A tyrosine sat among methionine, phenylalanine and leucine side chains on the strands of our target, a cupin domain-containing protein from a Gemmatimonadota bacterium. Around that greasy patch ran loops offering serines, threonines, prolines and an aspartate.

Here is the target: MAHCRSTRGANTLLALFLVAACTEAPPADAPAEDGATQLDAEVAVEPAAEANVFHPGDALPWGEPNNGMRYLALYGQSSAGGAPFVFRLEVQPGFELAPHTHPITEHMTVLSGNFFVGIGETFDRQAATAYGPGSYLAIAAGVPAYMWVEEETVVQVHGVGPLTTDFITPPEG

And here is the nanobody we started from: QVQLVESGGGLVQAGGSLRLSCAASGFSVSNKDMYWYRQAPGKEREWVAAILVFLGKVEYADSVKGRFTISRDNAKNTVYLQMNSLKPEDTAVYYCYVYIRGHYWGQGTQVTVSA

The predicted pose of the binder on its target:
């Protein structure tokens, strides 16, 4: 009896499914042609254990200067996906960050100095705004920004990791 | 096409060492933040180590500090994870990760540490 299947699945192109146990046709879902090797944009990660952290202002554990910057880790690690982090950067004149994006929203608070920030894929000093002490900025995930300072400046950065930096224009080869 | 290919996994006794490699293509590892993650059976993927170009530093999960070292070879366009003093709890599939206007993962390499 070749017709043990009912016609109940006759509604549709889904009727092809009712041939049922038949061999898989070559899948139309050849994976390589549909796009890049980009996988699911969100991957579940194990959150870091939370703890209280206290840093008195007169005993901040600043790292050693490197390339005109000092780094101060305050909470968590910016590389830990799905986990909160806080750090500070102290940067010297000559600091410049070319247009770049992050996969997360970057929250910045200017603690001292002046922090020049522009939005866009082209470094344009005239399109930027200077942000003095007390300023707060949140730059959404994927939004390109560029930055520089003209005096010693301290900025606090916080968010939920990973804070990875993707420069819009790759450095020379 | 951005691609990441991990290798170097295998079976090792506790206390042993392995070096994982992540061969990258479609971009230069010299100017991108690069990450290692791992996923043990029945658990969610967890971050292990990162090399951060802009900040000029490396970071490690607390569970691997002092035992694991991330490094890169720009000429080979490859990132490494040197794993020393391995423990059974390090058993997992290890993944390389990069963000370049999207999330890219390698297929992973299995590391099994026997008691």
């Amino acid at each position: 009896m070749a017709h043990c299947r009912s016609t109940r699945g006759a509604n549709t192109l889904l009727a092809l499914f009712l041939v049922a146990a038949c061999t898989e046709a070559p899948p139309a879902d050849a994976p390589a042609e549909d796009g890049a090797t980009q996988l699911d944009a969100e991957v579940a990660v194990e959150p870091a254990a939370e703890a209280n952290v206290f840093h008195p202002g007169d005993a901040l554990p600043w790292g050693e200067p490197n390339n005109g910057m000092r780094y101060l880790a305050l909470y968590g690690q910016s590389s830990a996906g799905g986990a909160p982090f806080v750090f500070r950067l102290e940067v010297q004149p000559g600091f410049e960050l070319a247009p770049h994006t992050h996969p997360i929203t970057e929250h910045m608070t200017v603690l001292s100095g002046n922090f020049f920030v522009g939005i866009g894929e082209t470094f344009d000093r005239q399109a930027a705004t200077a942000y003095g002490p007390g300023s707060y900025l949140a730059i959404a995930a994927g939004v390109p920004a560029y930055m520089w300072v003209e005096e010693e400046t301290v900025v606090q950065v916080h968010g939920v990791g990973p804070l990875t930096t993707d420069f819009i224009t790759p450095p020379e080869g | 096409q951005v691609q990441l290919v991990e290798s170097g996994g295998g079976l090792v006794q506790a206390g042993g060492s392995l070096r994982l490699s992540c061969a990258a293509s479609g971009f230069s590892v010299s100017n991108k933040d690069m990450y290692w993650y791992r996923q043990a059976p029945g658990k969610e993927r967890e971050w292990v180590a990162a090399i951060l170009v802009f900040l000029g530093k490396v970071e490690y999960a607390d569970s691997v500090k002092g035992r694991f070292t991330i490094s890169r070879d720009n000429a080979k366009n490859t990132v490494y994870l040197q794993m020393n003093s391995l423990k059974p709890e390090d058993t997992a599939v290890y993944y390389c990760y990069v963000y370049i206007r999207g999330h890219y993962w390698g297929q992973g390499t299995q590391v099994t540490v026997s008691a």

None of these binders was made or tested; structures and outcomes alike were predicted. Numbering runs sequentially along each chain, with no antibody scheme.

At the start, the binder's CDR2 loop laid Phe54, Leu55 and Lys57 on the greasy patch, while CDR1 and CDR3 met the target's tail around Thr164 and Asp166. A script chose the edits, always applying them to the best design so far.

The first variant carried Asn31Ser and Lys57Ala. Asn31, in CDR1, had no stable partner, while Lys57 lay against that tyrosine, the target's Tyr71. Placed in the starting design, the pair shifted predicted binding unfavorably. The binder moved, Ser31 only grazed target Pro170, and Ala57 held nothing. Alanine was probably too short to cover the ring as lysine's carbon chain had.

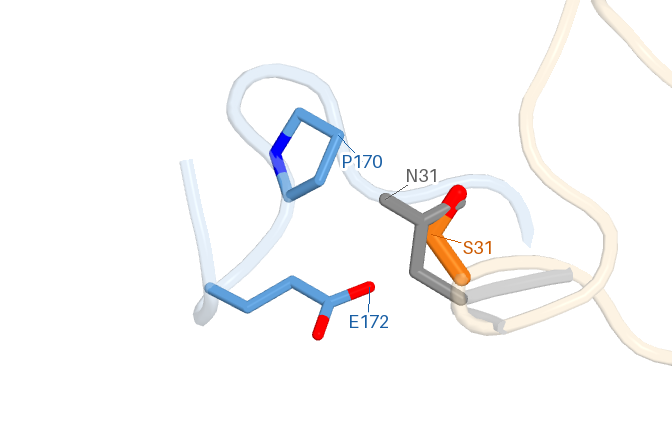
Asn31Ser near target Pro170 and Glu172, with the old binder laid onto the new pose, the old side chain gray, the new one orange and target residues blue. The close-ups each come from a single predicted structure, whose polar contacts are dashed; the text follows the consensus of the predictions, so the two can differ.

Next came Glu59Asn and Tyr99Gln. Glu59, in CDR2, hydrogen-bonded to target Ser79, and Tyr99, in CDR3, rested on target His102, Pro103, Thr164 and Asp166. Compared with the start, these edits produced far looser predicted binding. No reliable pose emerged. Shortening the glutamate may have broken its hydrogen bonds, though the two edits could not be separated.

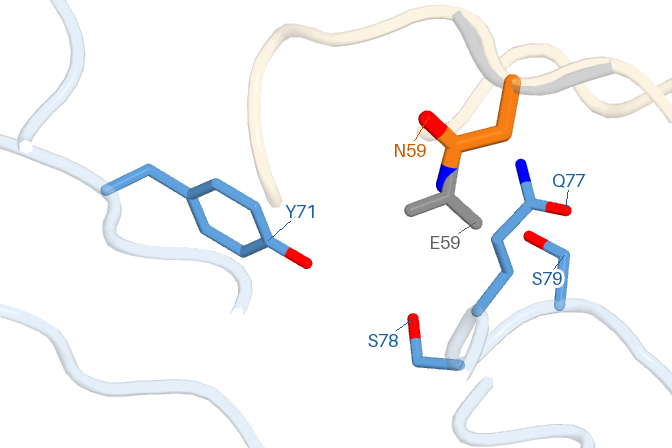
Glu59Asn, laid onto the earlier pose, near target Tyr71, Gln77, Ser78 and Ser79.

Lys57Ile and Tyr99Phe changed the lysine on target Tyr71 and the tyrosine beside target Pro103. With them, the binder likely ranked alongside the start, which we kept. Ile57 still covered Tyr71, and Phe99 retained the tyrosine's partners except His102. Apparently neither the lysine's charge nor the tyrosine's hydroxyl was essential.

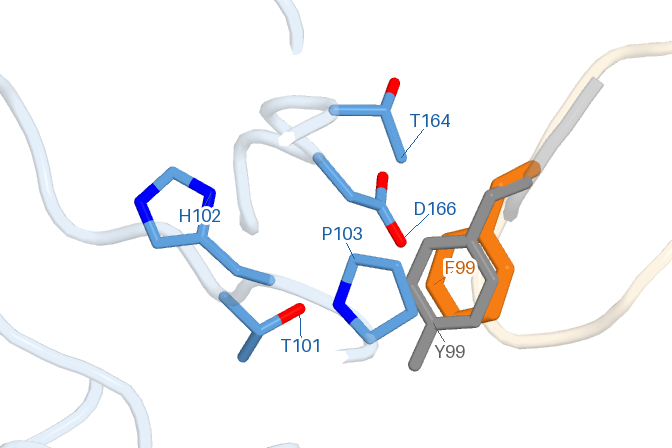
Tyr99Phe among target His102, Pro103, Thr164 and Asp166.

Now take Asn31Val and Lys32Tyr, both in CDR1. Asn31 was unengaged, and Lys32 formed a salt bridge with target Asp166. Together the edits shifted predicted binding favorably, and this became the best design so far. In an adjusted pose, Val31 met target Pro170 and Pro171, while Tyr32 lay against Asp166 and Pro170. Proline rings offer nonpolar surface, and covering them plausibly outweighed the lost salt bridge.

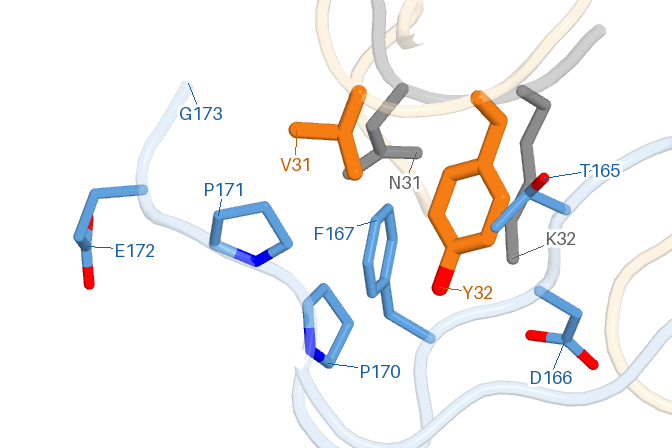
Asn31Val and Lys32Tyr beside target Asp166, Pro170 and Pro171.

On that background came Tyr32Glu and Leu52Phe. Tyr32 leaned on target Asp166 and Pro170, and Leu52, in CDR2, just brushed target Ser78 and Ser79. The variant produced far looser modelled binding, with no trustworthy pose. Glutamate may have been repelled by Asp166, or the phenyl ring may have crowded the serine loop.

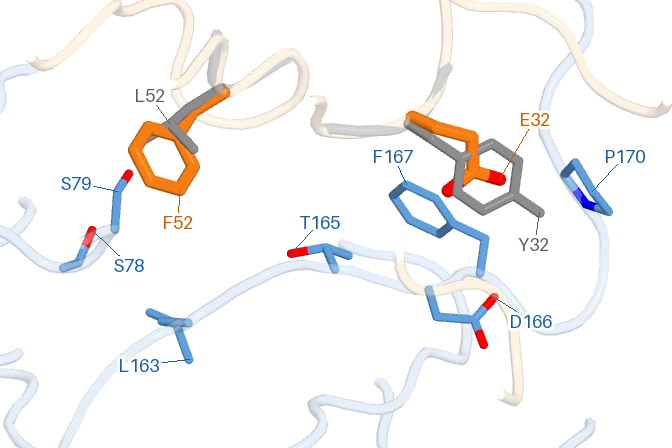
Leu52Phe and Tyr32Glu, laid onto the earlier pose, near target Ser78, Ser79, Asp166 and Pro170.

Val31Ser and Asp33Ala both fell in CDR1. Val31 covered the target's prolines, while Asp33 hydrogen-bonded to target Thr164 and the backbone of Thr165. With these edits, the binder likely ranked far below the best design so far. Ser31 only skimmed Pro171 and Glu172, and Ala33 hardly reached Thr164. The loop seemed to have lost both its nonpolar grip and its polar anchor.

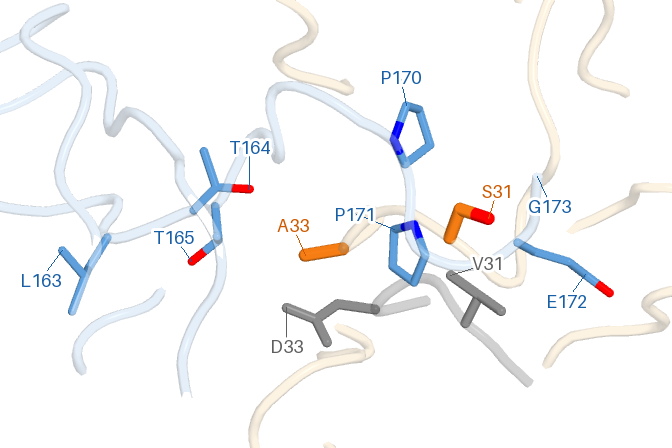
Val31Ser and Asp33Ala near target Thr164, Thr165, Pro171 and Glu172.

Then we had Glu59Tyr and His103Ala. Glu59 by now touched target Gln77 and hydrogen-bonded to Ser78 and Ser79, whereas His103, in CDR3, only grazed target Asp29. The pair shifted predicted binding very unfavorably and left no dependable pose. Since the histidine had touched so little, the likelier cause was a bulky ring replacing a carboxylate well suited to the serine loop.

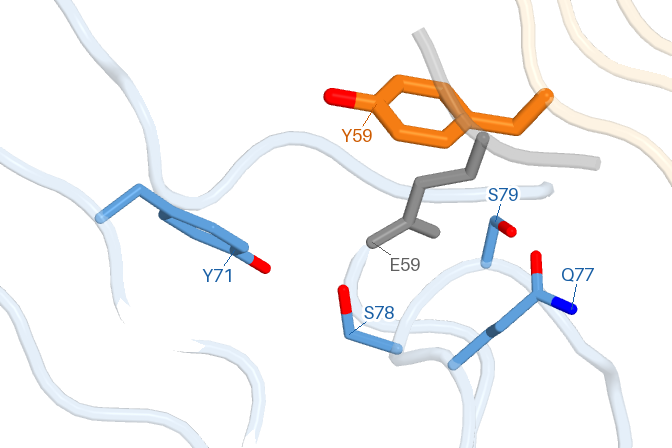
Glu59Tyr beside target Tyr71, Gln77, Ser78 and Ser79.

Val31Glu and Asp33Thr replaced the valine on target Pro170 and Pro171 and the aspartate bonded to target Thr164 and Thr165. Compared with the best design so far, they produced far looser computed binding. The binder could not be placed with confidence. A charge may have suited the prolines poorly, and threonine may have failed to reproduce aspartate's hydrogen bonds.

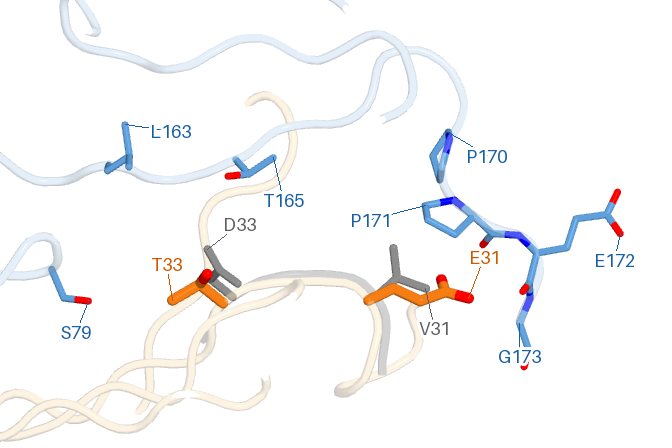
Val31Glu and Asp33Thr near target Thr165, Pro170 and Pro171.

Consider Tyr32Ile with Glu59Ser. The tyrosine lay on target Asp166 and Pro170, and the glutamate held the target's serine loop. This variant likely ranked far below the best design so far. Ile32 found no lasting contact, and Ser59 bonded to target Gln77 in place of the serines. Both replacements were probably too short to reach the old partners.

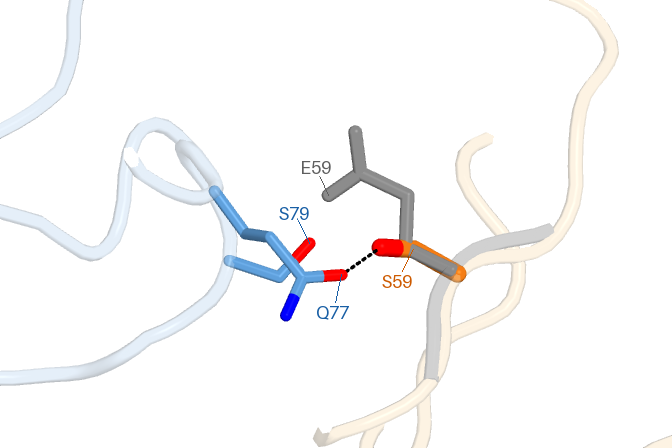
Glu59Ser near target Gln77 and Ser79, with the old binder laid onto the new pose.

Val31Tyr came with Leu55Thr. Val31 sat on the target's prolines, and Leu55 nestled among target Tyr71, Phe87 and Leu89. The edits shifted modelled binding unfavorably. Tyr31 left Pro170 but gained hydrogen bonds to the backbone of target Glu172 and Gly173, while Thr55 kept only Tyr71. New bonds to a presumably mobile chain end may not have repaid the lost hydrophobic packing.

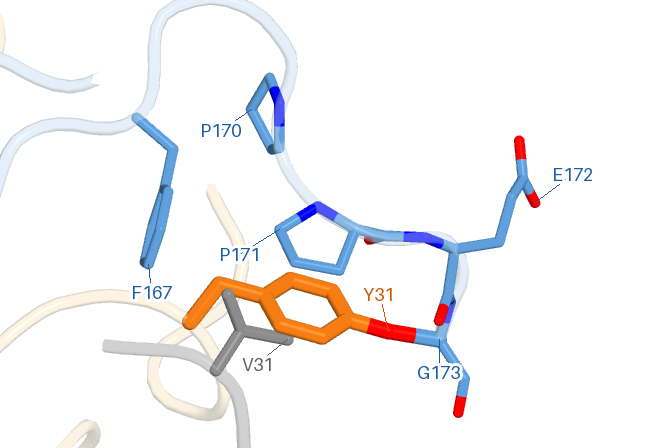
Val31Tyr along target Pro170, Pro171, Glu172 and Gly173.

Another variant combined Val31Asp, at the same proline contact, with Arg101Gly in CDR3. Arg101 formed a salt bridge with target Asp166 and hydrogen-bonded to the backbone of Phe167 and Ile168. The result was far looser predicted binding. Asp31 kept only Pro171, and Gly101 only a main-chain bond to Asp166. Binder Tyr35 and Glu59 lost contacts too. Removing the arginine's network plausibly loosened the hold on the tail, though the aspartate may have contributed.

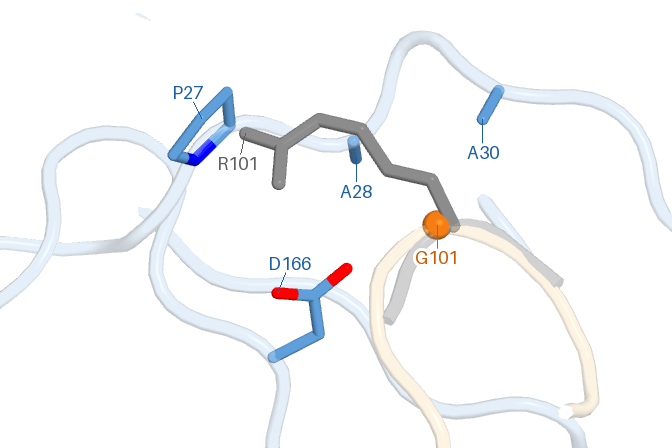
Arg101Gly with target Pro27, Ala28, Ala30 and Asp166, the old binder laid onto the new pose.

Leu55Phe and Tyr99Thr followed. Leu55 touched target Tyr71, Phe87 and Leu89, and Tyr99 touched target Pro103, Thr164 and Asp166. With these edits, the binder likely ranked above the best design so far, and both were carried forward. Phe55 added target Met69 to the leucine's partners, while Thr99 kept only Asp166. As the pose moved, binder Asp33 lost its bond to Thr164. The ring may have filled the patch better, or the smaller threonine may have let the binder settle.

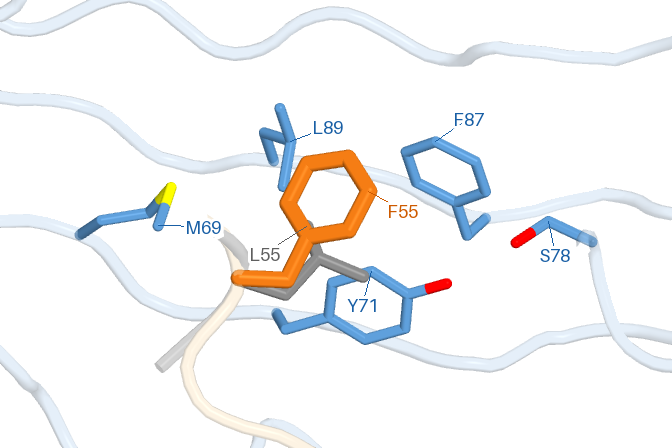
Leu55Phe among target Met69, Tyr71, Phe87 and Leu89.

Gly26Pro and Gly56Ser replaced a CDR1 glycine with no regular partner and a CDR2 glycine that brushed target Asn66. They left predicted binding where it was and were not kept. Pro26 remained unengaged, and Ser56 hydrogen-bonded to Asn66. Such a bond may have gained little over the bonds to water it replaced.

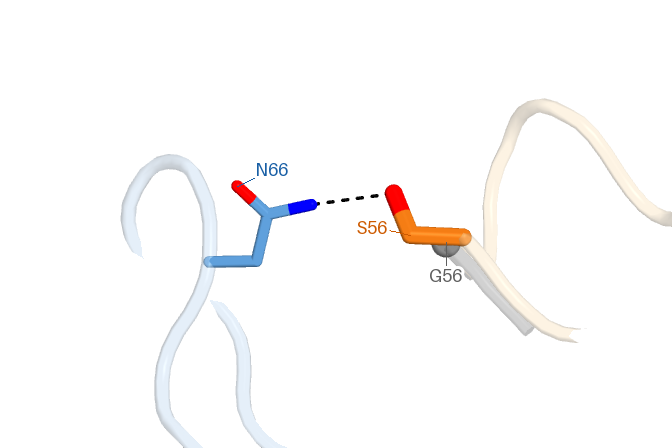
Gly56Ser beside target Asn66.

Now for Tyr32Met and Lys57Val. Tyr32 covered target Pro170 and Pro171 and bonded to the latter's backbone, while Lys57 still lay on target Tyr71. The pair produced tighter predicted binding and became the best design so far. Met32 rested on Pro171, Val57 kept Tyr71, and binder Tyr35 and Glu59 gained packing against the serine loop. The edited residues found no new partners, so the benefit may have come from reseating the binder.

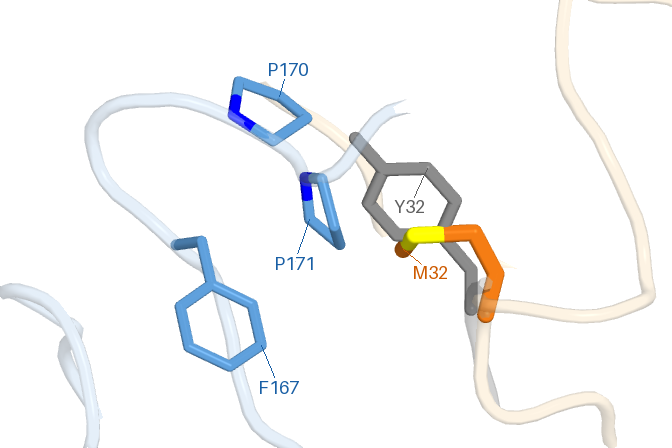
Tyr32Met near target Phe167, Pro170 and Pro171.

Ser28Thr and Leu52Tyr altered light contacts, those of CDR1's Ser28 with target Gly173 and of Leu52 with target Ser78 and Ser79. With them, the binder likely ranked far below the best design so far. Thr28 held nothing. Tyr52 hydrogen-bonded to both serines, but binder Glu59 lost part of its hold there, and Phe55 lost target Phe87. As with phenylalanine earlier, a ring at position 52 may have been too bulky.

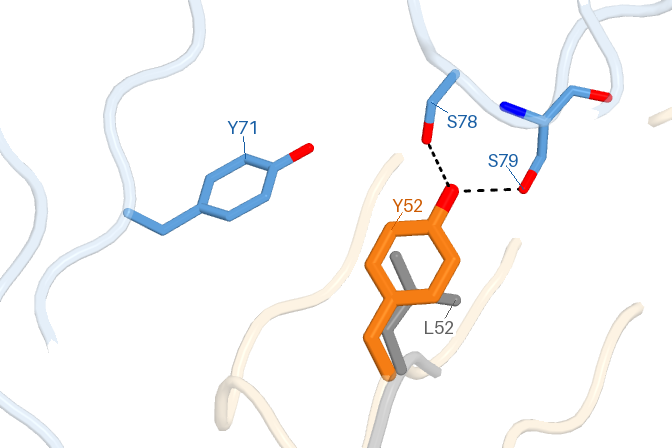
Leu52Tyr near target Tyr71, Ser78 and Ser79, with the old binder laid onto the new pose.

Ser28Gln was paired with Gly102Asn in CDR3. The old residues only skimmed target Gly173 and Asp166, respectively. Computed binding stayed about where it was, so neither edit was retained. Gln28 leaned on Gly173, and Asn102 had no stable partner. Both positions seemed peripheral.

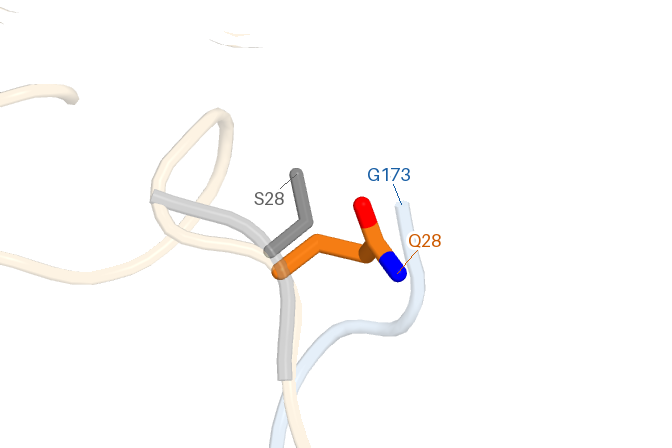
Ser28Gln beside target Gly173.

Ser28Thr then appeared with Phe55Leu. Ser28 grazed target Gly173, and Phe55 spanned target Met69, Tyr71, Phe87 and Leu89. The variant produced roughly equivalent predicted binding and was set aside. Thr28 touched Gly173, and Leu55 gave up only Met69. This suggested that leucine was adequate here, and that Leu52Tyr had caused the large drop seen earlier with Ser28Thr.

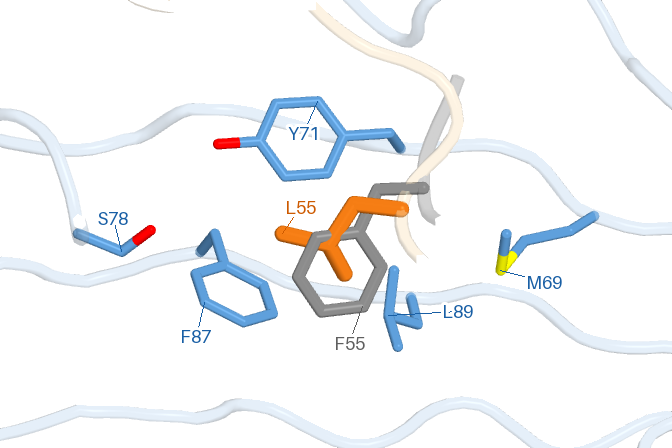
Phe55Leu among target Met69, Tyr71, Phe87 and Leu89.

Phe54Val came with Thr99Arg. Phe54 lay on target Met69, Phe95 and Leu97, while Thr99 scarcely reached target Thr164, Thr165 and Asp166. With these edits, the binder likely ranked alongside the best design so far, which stayed in place. Val54 moved to target Phe167, and Arg99 met Thr164 and formed a salt bridge with Asp166. The new charge pair may have offset the lost aromatic packing.

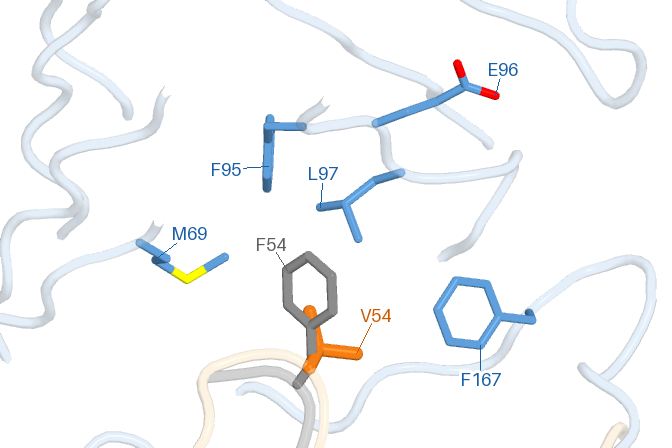
Phe54Val near target Met69, Phe95, Leu97 and Phe167.

The overall best design therefore differed from the start by Asn31Val, Lys32Met, Leu55Phe, Lys57Val and Tyr99Thr. It was predicted to bind far better, through a confidently modelled interface.

Here is its sequence: QVQLVESGGGLVQAGGSLRLSCAASGFSVSVMDMYWYRQAPGKEREWVAAILVFFGVVEYADSVKGRFTISRDNAKNTVYLQMNSLKPEDTAVYYCYVTIRGHYWGQGTQVTVSA

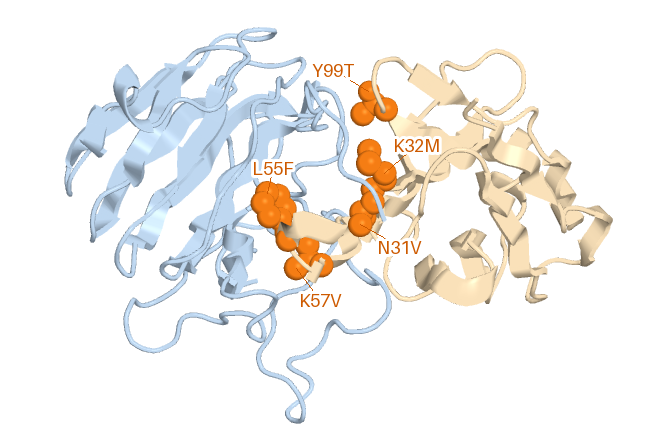
The whole final complex, with the target pale blue, the binder pale orange and side chains that differ from the start as orange spheres.

So what did this target want? The predictions favored hydrophobic cover for the patch around its Tyr71, with phenylalanine or leucine at binder position 55 and valine, isoleucine or lysine's carbon chain at 57. Binder Phe54 extended that cover, although valine was tolerated alongside Arg99. Against the target's tail prolines, they favored valine at 31 with methionine or tyrosine at 32.

They also favored keeping the binder's polar anchors, Glu59 on the serine loop and Arg101 beside target Asp166, and perhaps Asp33, although its contacts faded in the final pose. Binder Tyr35 and Trp47 supported the interface but were never varied, while position 99 accepted several chemistries.

Predicted binding fell in variants with a ring at 52, an acid at 31 or 32, serine at 31, threonine at 55, alanine at 57, or any replacement tried at 33, 59 or 101. Because the edits came in pairs, each of these preferences remained an inference.